# A nanobody against a Eubacteriales cupin domain

The binder covered a surface of strands and loops on a cupin domain-containing protein from Eubacteriales, where hydrophobic side chains lay among charged and polar ones.

Target sequence: MKLTRINKIIEKRFGGKGHLISDSILGTEQMSGGCRMYSEITLEKGCSLGIHKHEGETETYFIIEGKGLYYDNGESYNVAAGDVLFCDNGESHGMENNGDEKLKFIALILEK

Starting nanobody: QVQLVESGGGLVQAGGSLRLSCAASGFIDSRDAMAWFRRAPGKEREFVAYILSSGDFTEYTDSVKGRFTISRDHAKNTVSLQMNSLRPEDTAVYYCAKLGLSLNPDYDYWGQGTRVTVSA

Predicted structure:
């Protein structure tokens, strides 16, 4: 079946700046096999998703558009379209759009 | 469904302390966050603090660091905010929230709020 995509705006998530747009690729009814999230996230200029930690799960970001500053378990570095970013169980991460264009990435959360 | 009920608000003089409590009913996923937000008169709701359900990872907004402590009691299914060295600018309605790491606000839950007034 063709799924309908639904986006939502989330303000200042985990102490982040501004807002993010969360566009669910899979809905709750399609979540199975330990998948907790499969979504496209958009951060407009100057917006961020605050630093957060995963326990009992992993998260992968696949950057599809734009540039960002990625927090990786105590370190930060620049990322761009095509990069794959993996946050392992017990690690923390966050993302800031420090560029001039929209930052879009696919986020996947899998249970361990 | 999760329901959140805040308590412990009141009137206090500057320099004083209050402890807010948030009782949760229903299932809270151990991977989700519990948070406090506040709204001052005429202002937007702002982030104060969160604690991950594991109990070990916390973050605070800069203006409350060193004065406020968020904590969680899994046995009682509660989250608390200890507020010390209160200032008049801490005057607000304080909201408890459950926030999902899956970034879907349909699974975020909010309490009705408890009022804190800090007099000079």
């Amino acid at each position: 079946m063709k799924l309908t995509r639904i986006n939502k705006i989330i303000e200042k998530r985990f102490g982040g700046k501004g807002h993010l747009i969360s566009d669910s690729i899979l809905g709750t009814e399609q979540m199975s096999g330990g998948c907790r999230m499969y979504s496209e996230i958009t951060l407009e200029k100057g917006c961020s998703l605050g630093i957060h930690k995963h326990e009992g799960e992993t998260e992968t970001y696949f950057i599809i558009e734009g540039k960002g500053l990625y927090y990786d378990n105590g370190e930060s570095y620049n990322v761009a379209a095509g990069d794959v970013l993996f946050c392992d169980n017990g690690e923390s991460h966050g993302m800031e759009n420090n560029g001039d264009e929209k930052l879009k990435f696919i986020a996947l959360i899998l249970e361990k | 469904q999760v329901q959140l009920v805040e308590s412990g608000g009141g009137l206090v003089q500057a320099g004083g302390s209050l402890r807010l409590s948030c009782a949760a009913s229903g299932f809270i996923d151990s991977r989700d966050a519990m948070a406090w937000f506040r709204r001052a008169p005429g202002k937007e709701r702002e982030f104060v603090a969160y604690i991950l359900s594991s109990g070990d990872f916390t973050e605070y907004t800069d203006s409350v660091k060193g004065r406020f402590t968020i904590s969680r009691d899994h046995a009682k299914n509660t989250v608390s905010l200890q507020m010390n060295s209160l200032r008049p600018e801490d005057t607000a309605v304080y909201y408890c929230a459950k926030l999902g790491l899956s970034l879907n606000p349909d699974y975020d839950y909010w309490g009705q709020g408890t009022r804190v007034t800090v007099s000079a």

All structures and binding effects here were inferred by computation, not observed. Residues are numbered sequentially along each chain, not by an antibody scheme.

## Design 1: L52D/L103Y

L52D/L103Y was predicted to render the binder far more potent at binding than the starting design. In CDR3, Leu103 had rested against target Arg13, Met37, Ile41 and Leu49. Tyr103 gave up Arg13 but kept the rest, along with a backbone hydrogen bond to target Ser22, and added hydrogen bonds to target Glu59 and Tyr61. Tyrosine seemed to suit a hydrophobic site with polar partners within reach.

In CDR2, Leu52 had leaned on target Lys53, which Asp52 only grazed. Binder Arg31 also lost its salt bridge to target Glu111. The tyrosine was the likelier source of the gain, though neither change was tested alone. Both were carried forward in the running best.

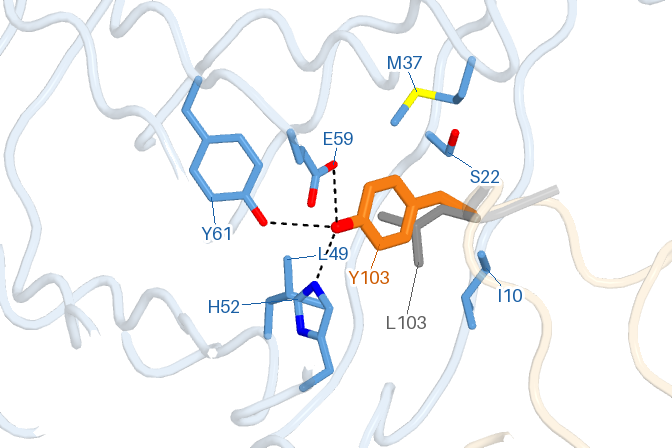
L103Y, with the old side chain gray, the new one orange, and target residues including Met37, Glu59 and Tyr61 blue. Here and below, any dashes link polar atoms that lie close in one sampled model; the text follows the consensus of the predictions, so the two can differ.

## Design 2: Y50M/Y103V

Following Y50M/Y103V, the binder was predicted to bind far more weakly than the running best. Tyr50 in CDR2 had covered target Phe14 and Gly15 and hydrogen-bonded to the backbone of target Ile51. The variant could not be placed reliably, but removing two rings and their hydroxyls plausibly cost both packing and hydrogen bonds. The pair was dropped.

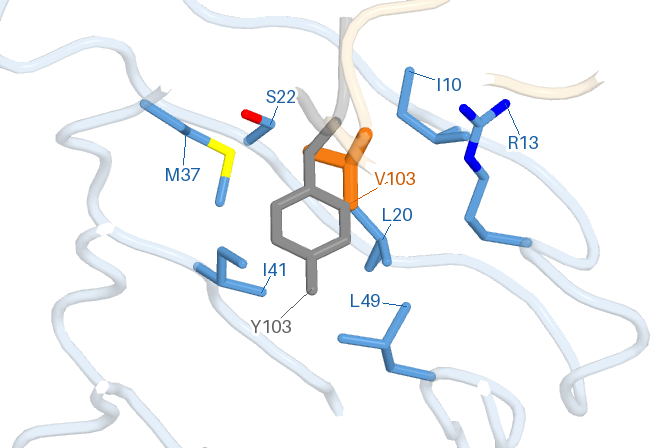
Y103V among target Ser22, Met37, Ile41 and Leu49.

## Design 3: Y50R/L99V

For Y50R/L99V, the model expected binding to fall sharply, and the running best stood. Binder Tyr50 and CDR3's Leu99 had both touched target Phe14. No dependable pose emerged, so it was only an inference that a charged arginine and a shorter valine made poorer neighbors for that ring.

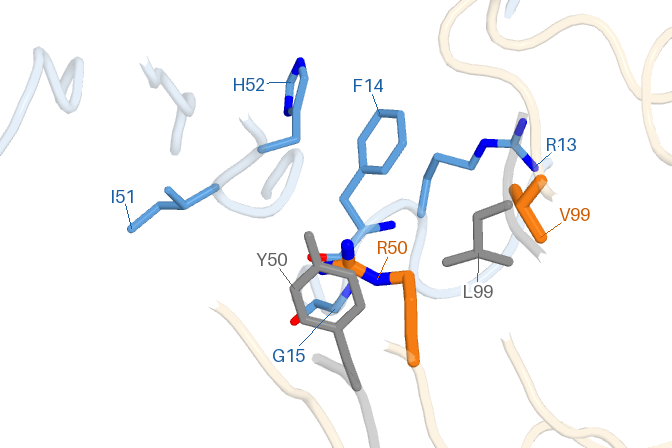
Y50R/L99V near target Arg13, Phe14, Gly15 and Ile51.

## Design 4: L99Q/Y103F

After L99Q/Y103F, the modelled binder held the target far more loosely than the running best did. Glutamine put a polar amide where leucine had met target Phe14, and phenylalanine lacked the hydroxyl that had reached target Glu59 and Tyr61. Either could have mattered, but the bound geometry was uncertain. Neither was kept.

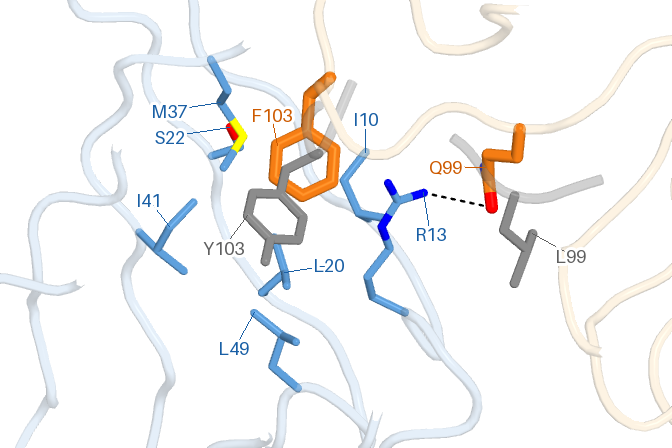
L99Q/Y103F with target Arg13, Met37, Ile41 and Leu49.

## Design 5: L101V/Y103T

L101V/Y103T was predicted to leave the binder about as potent as the running best, which stayed in place. In CDR3, Val101 touched target His54 and Glu57 where leucine had touched Phe14. Thr103 lost tyrosine's bonds to target Glu59 and Tyr61, but nestled against Leu20, Ile41 and Leu49 and hydrogen-bonded to Ser22. A small hydroxyl-bearing residue may have offered another way to occupy this site, although Val101 could also have compensated.

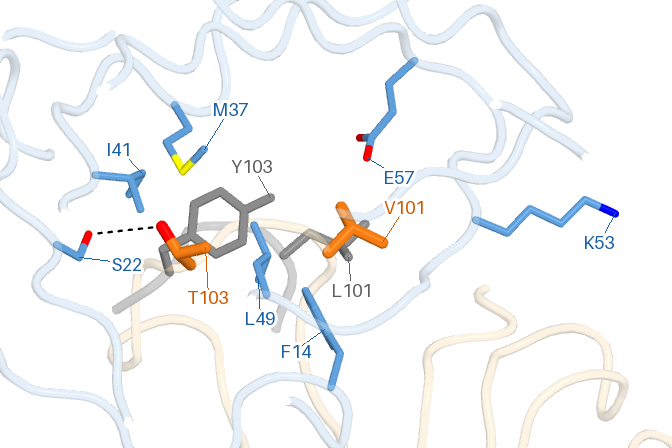
L101V/Y103T with target Phe14, Ser22, Ile41, Leu49 and Glu57.

## Design 6: Y103V/P105E

Following Y103V/P105E, computed binding was far weaker, and the pair was discarded. Pro105 in CDR3 had lain against target Lys8 and Ile10. With no trustworthy complex to inspect, the explanation was tentative: glutamate may have loosened a loop that proline stiffened, while binder Val103 offered no side-chain hydrogen bond.

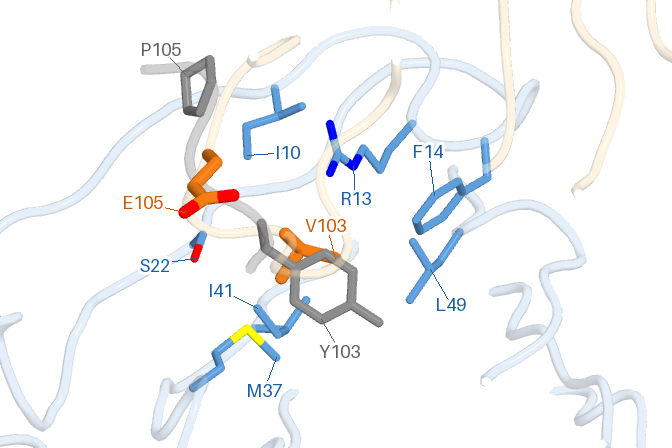
Y103V/P105E near target Ile10, Ser22, Met37 and Ile41.

## Design 7: P105E/D108W

For P105E/D108W, the model expected a steep fall in binding, leaving the running best unchanged. Asp108 in CDR3 had formed a salt bridge with target Arg13, which a bulky, neutral tryptophan could not reproduce. The proline beside target Lys8 and Ile10 was gone too. The variant's placement was unresolved, and the two effects could not be separated.

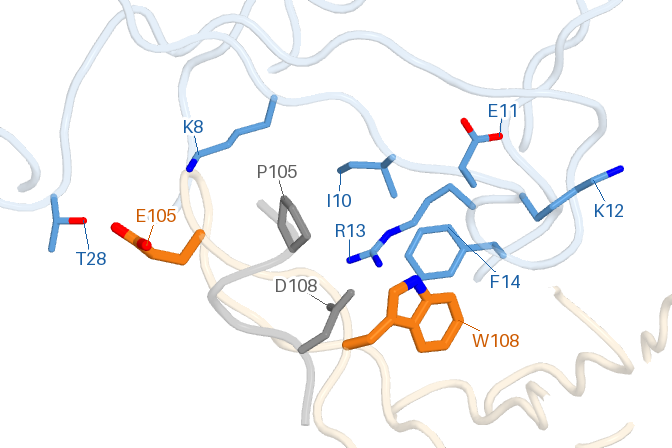
P105E/D108W laid onto the earlier design's pose, near target Lys8, Ile10 and Arg13.

## Design 8: S53Q/F57L

After S53Q/F57L, the binder was predicted to hold on more loosely than the running best. In CDR2, Ser53 had only brushed target Lys53, whereas Gln53 lay against it and hydrogen-bonded to its backbone. Leu57 kept phenylalanine's contact with target Ile51 but lost the one with Tyr71. The missing aromatic contact may have outweighed the new bond, and both changes were set aside.

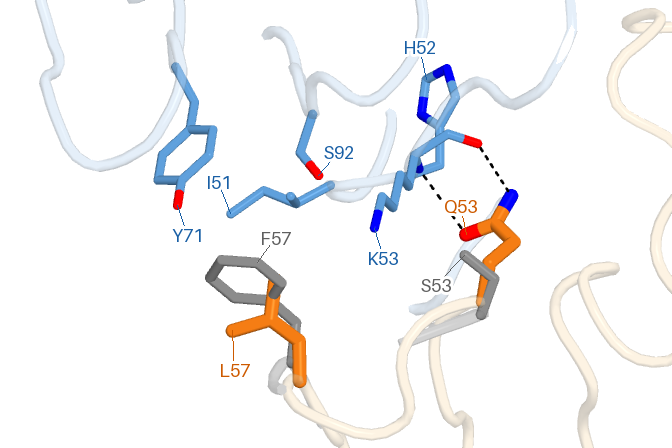
S53Q/F57L beside target Ile51, Lys53 and Tyr71.

## Design 9: F57Y/Y107D

F57Y/Y107D was predicted to make the binder more potent than the running best. Binder Tyr57 preserved the ring's contacts with target Ile51 and Tyr71 and added a hydrogen bond to the latter. In CDR3, Tyr107 had scarcely reached target Thr28, and Asp107 made no lasting contact. The added bond was the simplest explanation, though a contribution from the aspartate could not be excluded. Both changes entered the running best.

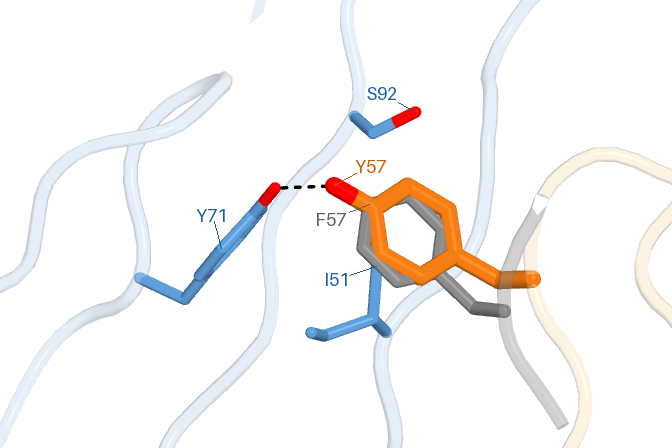
F57Y beside target Ile51, Tyr71 and Ser92.

## Design 10: R31N/L101D

Following R31N/L101D, the binder was expected to bind more weakly than the new running best. Arg31 in CDR1 had touched target Glu55 and paired with Glu57, despite the like charge of target Arg36 nearby. Asn31 found no consistent partner.

Binder Leu101 had contacted target Phe14, His52 and His54. Asp101 traded these for a salt bridge to target Arg36, but also sat close to the negative Glu57. Lost packing and repulsion may have outweighed the new bridge. Neither change was kept.

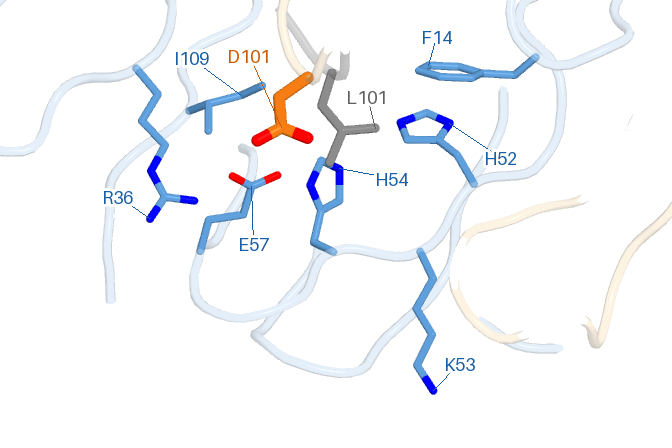
L101D among target Phe14, Arg36, His54 and Glu57.

## Design 11: R31Y/P105G

For R31Y/P105G, the model expected binding roughly to hold, and the running best was retained. Binder Tyr31 still lay against target Glu55, without the salt bridge to Glu57. Binder Gly105 only skimmed target Ile10 and Arg13, and binder Tyr103 lost its backbone bond to target Ser22. However, binder Asn104 gained contact with target Lys8 and a hydrogen bond to Ser24, suggesting that a rearranged CDR3 offset the losses.

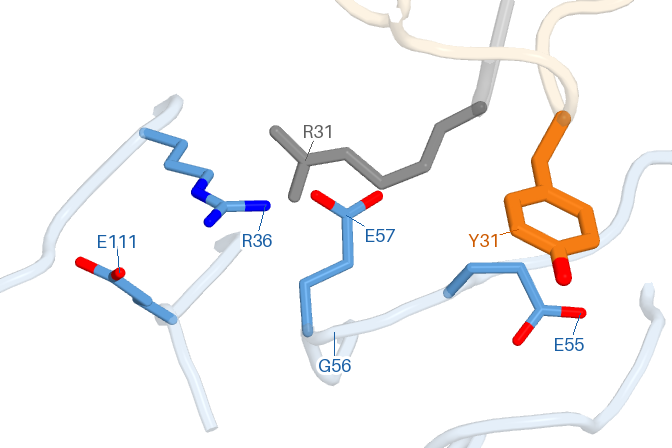
R31Y near target Arg36, Glu55 and Glu57.

## Design 12: Y57D/S102W

After Y57D/S102W, the predicted hold on the target was far looser than that of the running best. Aspartate removed the ring and hydroxyl that had engaged target Ile51 and Tyr71. In CDR3, tryptophan may have been too large where Ser102 had fitted against target Met37, though no reliable structure showed this. The pair was dropped.

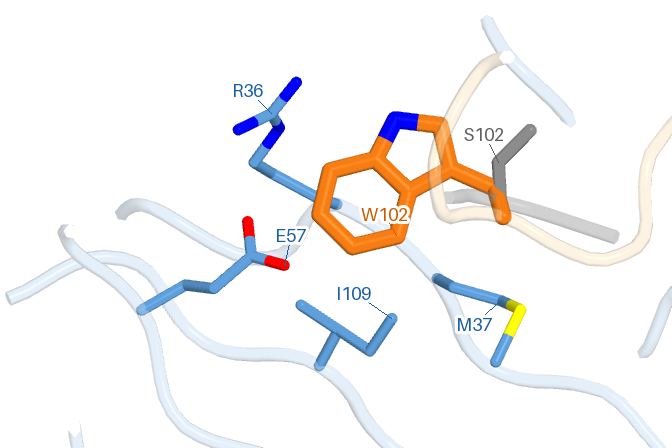
S102W near target Arg36, Met37, Glu57 and Ile109.

## Design 13: D52N/D108G

D52N/D108G was predicted to render the binder far less potent than the running best, and was not kept. Binder Asp52 had made only glancing contact with target Ile51 and Lys53, so suspicion fell more on losing the salt bridge from binder Asp108 to target Arg13. Still, both changes removed a negative charge near a basic target residue, and the new pose was uncertain.

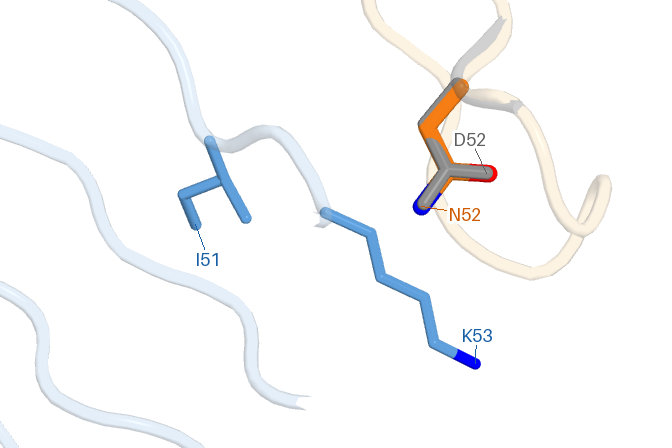
D52N laid onto the earlier design's pose, beside target Ile51 and Lys53.

## Design 14: E59L/Y103F

Following E59L/Y103F, modelled binding was far weaker, and the running best stood. In CDR2, Leu59 touched target Gly15 just as the binder's Glu59 had. Binder Phe103 stayed among target Met37, Ile41, Leu49 and Ala107, but lost the hydrogen bonds to target Glu59 and Tyr61. With the packing preserved, the missing hydroxyl looked the likelier cause, although E59L also removed a charge.

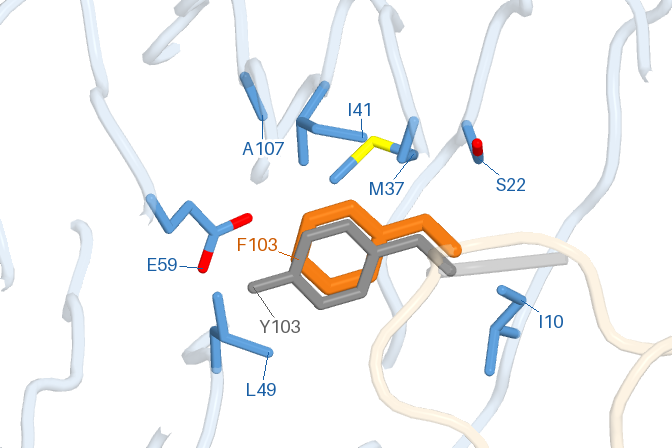
Y103F among target Met37, Ile41, Leu49, Glu59 and Ala107.

## Design 15: R31S/Y57M

For R31S/Y57M, the model expected binding to fall. Binder Ser31 hardly reached target Glu55 and could not replace arginine's salt bridge to Glu57. Binder Met57 kept target Ile51 but lost both packing and hydrogen bonding with Tyr71. Either loss could have explained the decline, and neither change was carried forward.

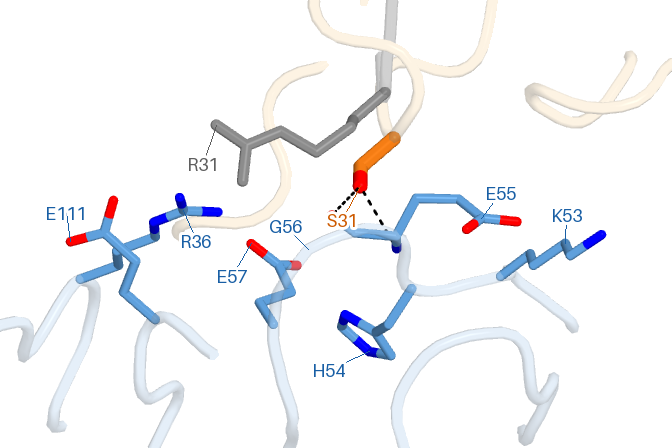
R31S near target Arg36, Glu55 and Glu57.

## Design 16: L101F/P105T

After L101F/P105T, the binder was computed to grip more loosely than the running best, which was retained. Phe101 lay against target Arg36 instead of Phe14, His52 and His54, while binder Thr105 kept target Ile10 but lost Lys8. Binder Arg31's salt bridge and Tyr103's backbone hydrogen bond also disappeared, suggesting that the disturbance spread beyond the changed positions.

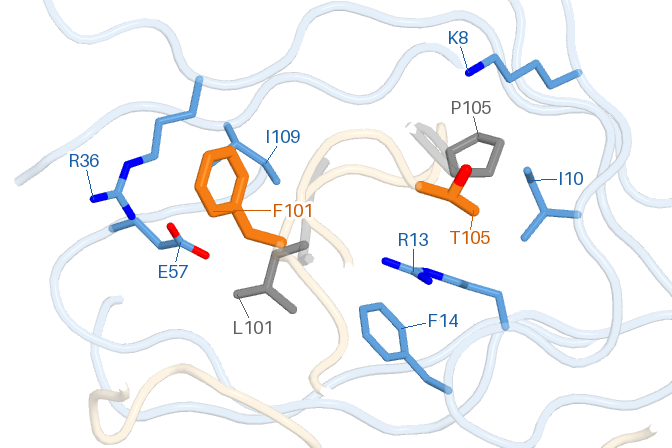
L101F/P105T with target Lys8, Ile10, Phe14 and Arg36.

## Final design: L52D/F57Y/L103Y/Y107D

Design 9 was the overall best, with a confidently modelled interface and far stronger predicted binding than the start.

Final sequence: QVQLVESGGGLVQAGGSLRLSCAASGFIDSRDAMAWFRRAPGKEREFVAYIDSSGDYTEYTDSVKGRFTISRDHAKNTVSLQMNSLRPEDTAVYYCAKLGLSYNPDDDYWGQGTRVTVSA

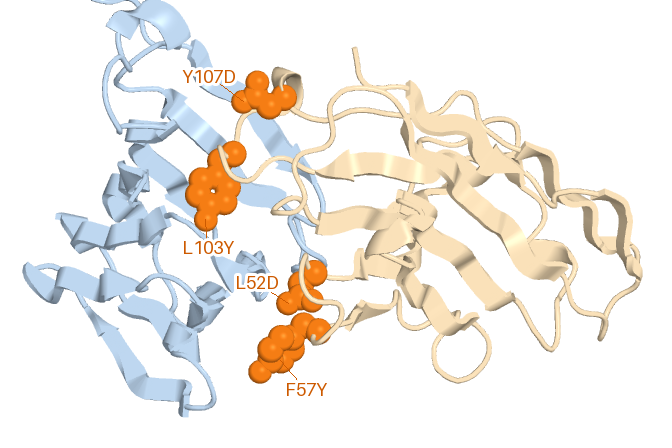
The whole final complex, with the target pale blue, the binder pale orange and the L52D/F57Y/L103Y/Y107D side chains as orange spheres.

## What the predictions favored

Changes always came in pairs, so preferences at single positions remained inferences. At binder position 103, the predictions favored tyrosine, with its ring against target Met37, Ile41 and Leu49 and its hydroxyl bonded to Glu59 and Tyr61. Threonine was tolerated alongside L101V. At binder position 57, they favored an aromatic ring against target Ile51 and Tyr71, preferably tyrosine.

They also favored keeping binder Tyr50 and Leu99 around target Phe14, an aliphatic residue at binder position 101, and binder Asp108 opposite target Arg13. Binder position 31 appeared to need enough bulk to reach target Glu55, as arginine and tyrosine had, while position 105 accepted proline or glycine.

The binder changes to avoid were those seen in designs with weaker predicted binding: valine or phenylalanine at 103, non-aromatic residues at 50 or 57, valine or glutamine at 99, aspartate or phenylalanine at 101, tryptophan at 102, glutamate or threonine at 105, short side chains at 31, and loss of the negative charge at 108.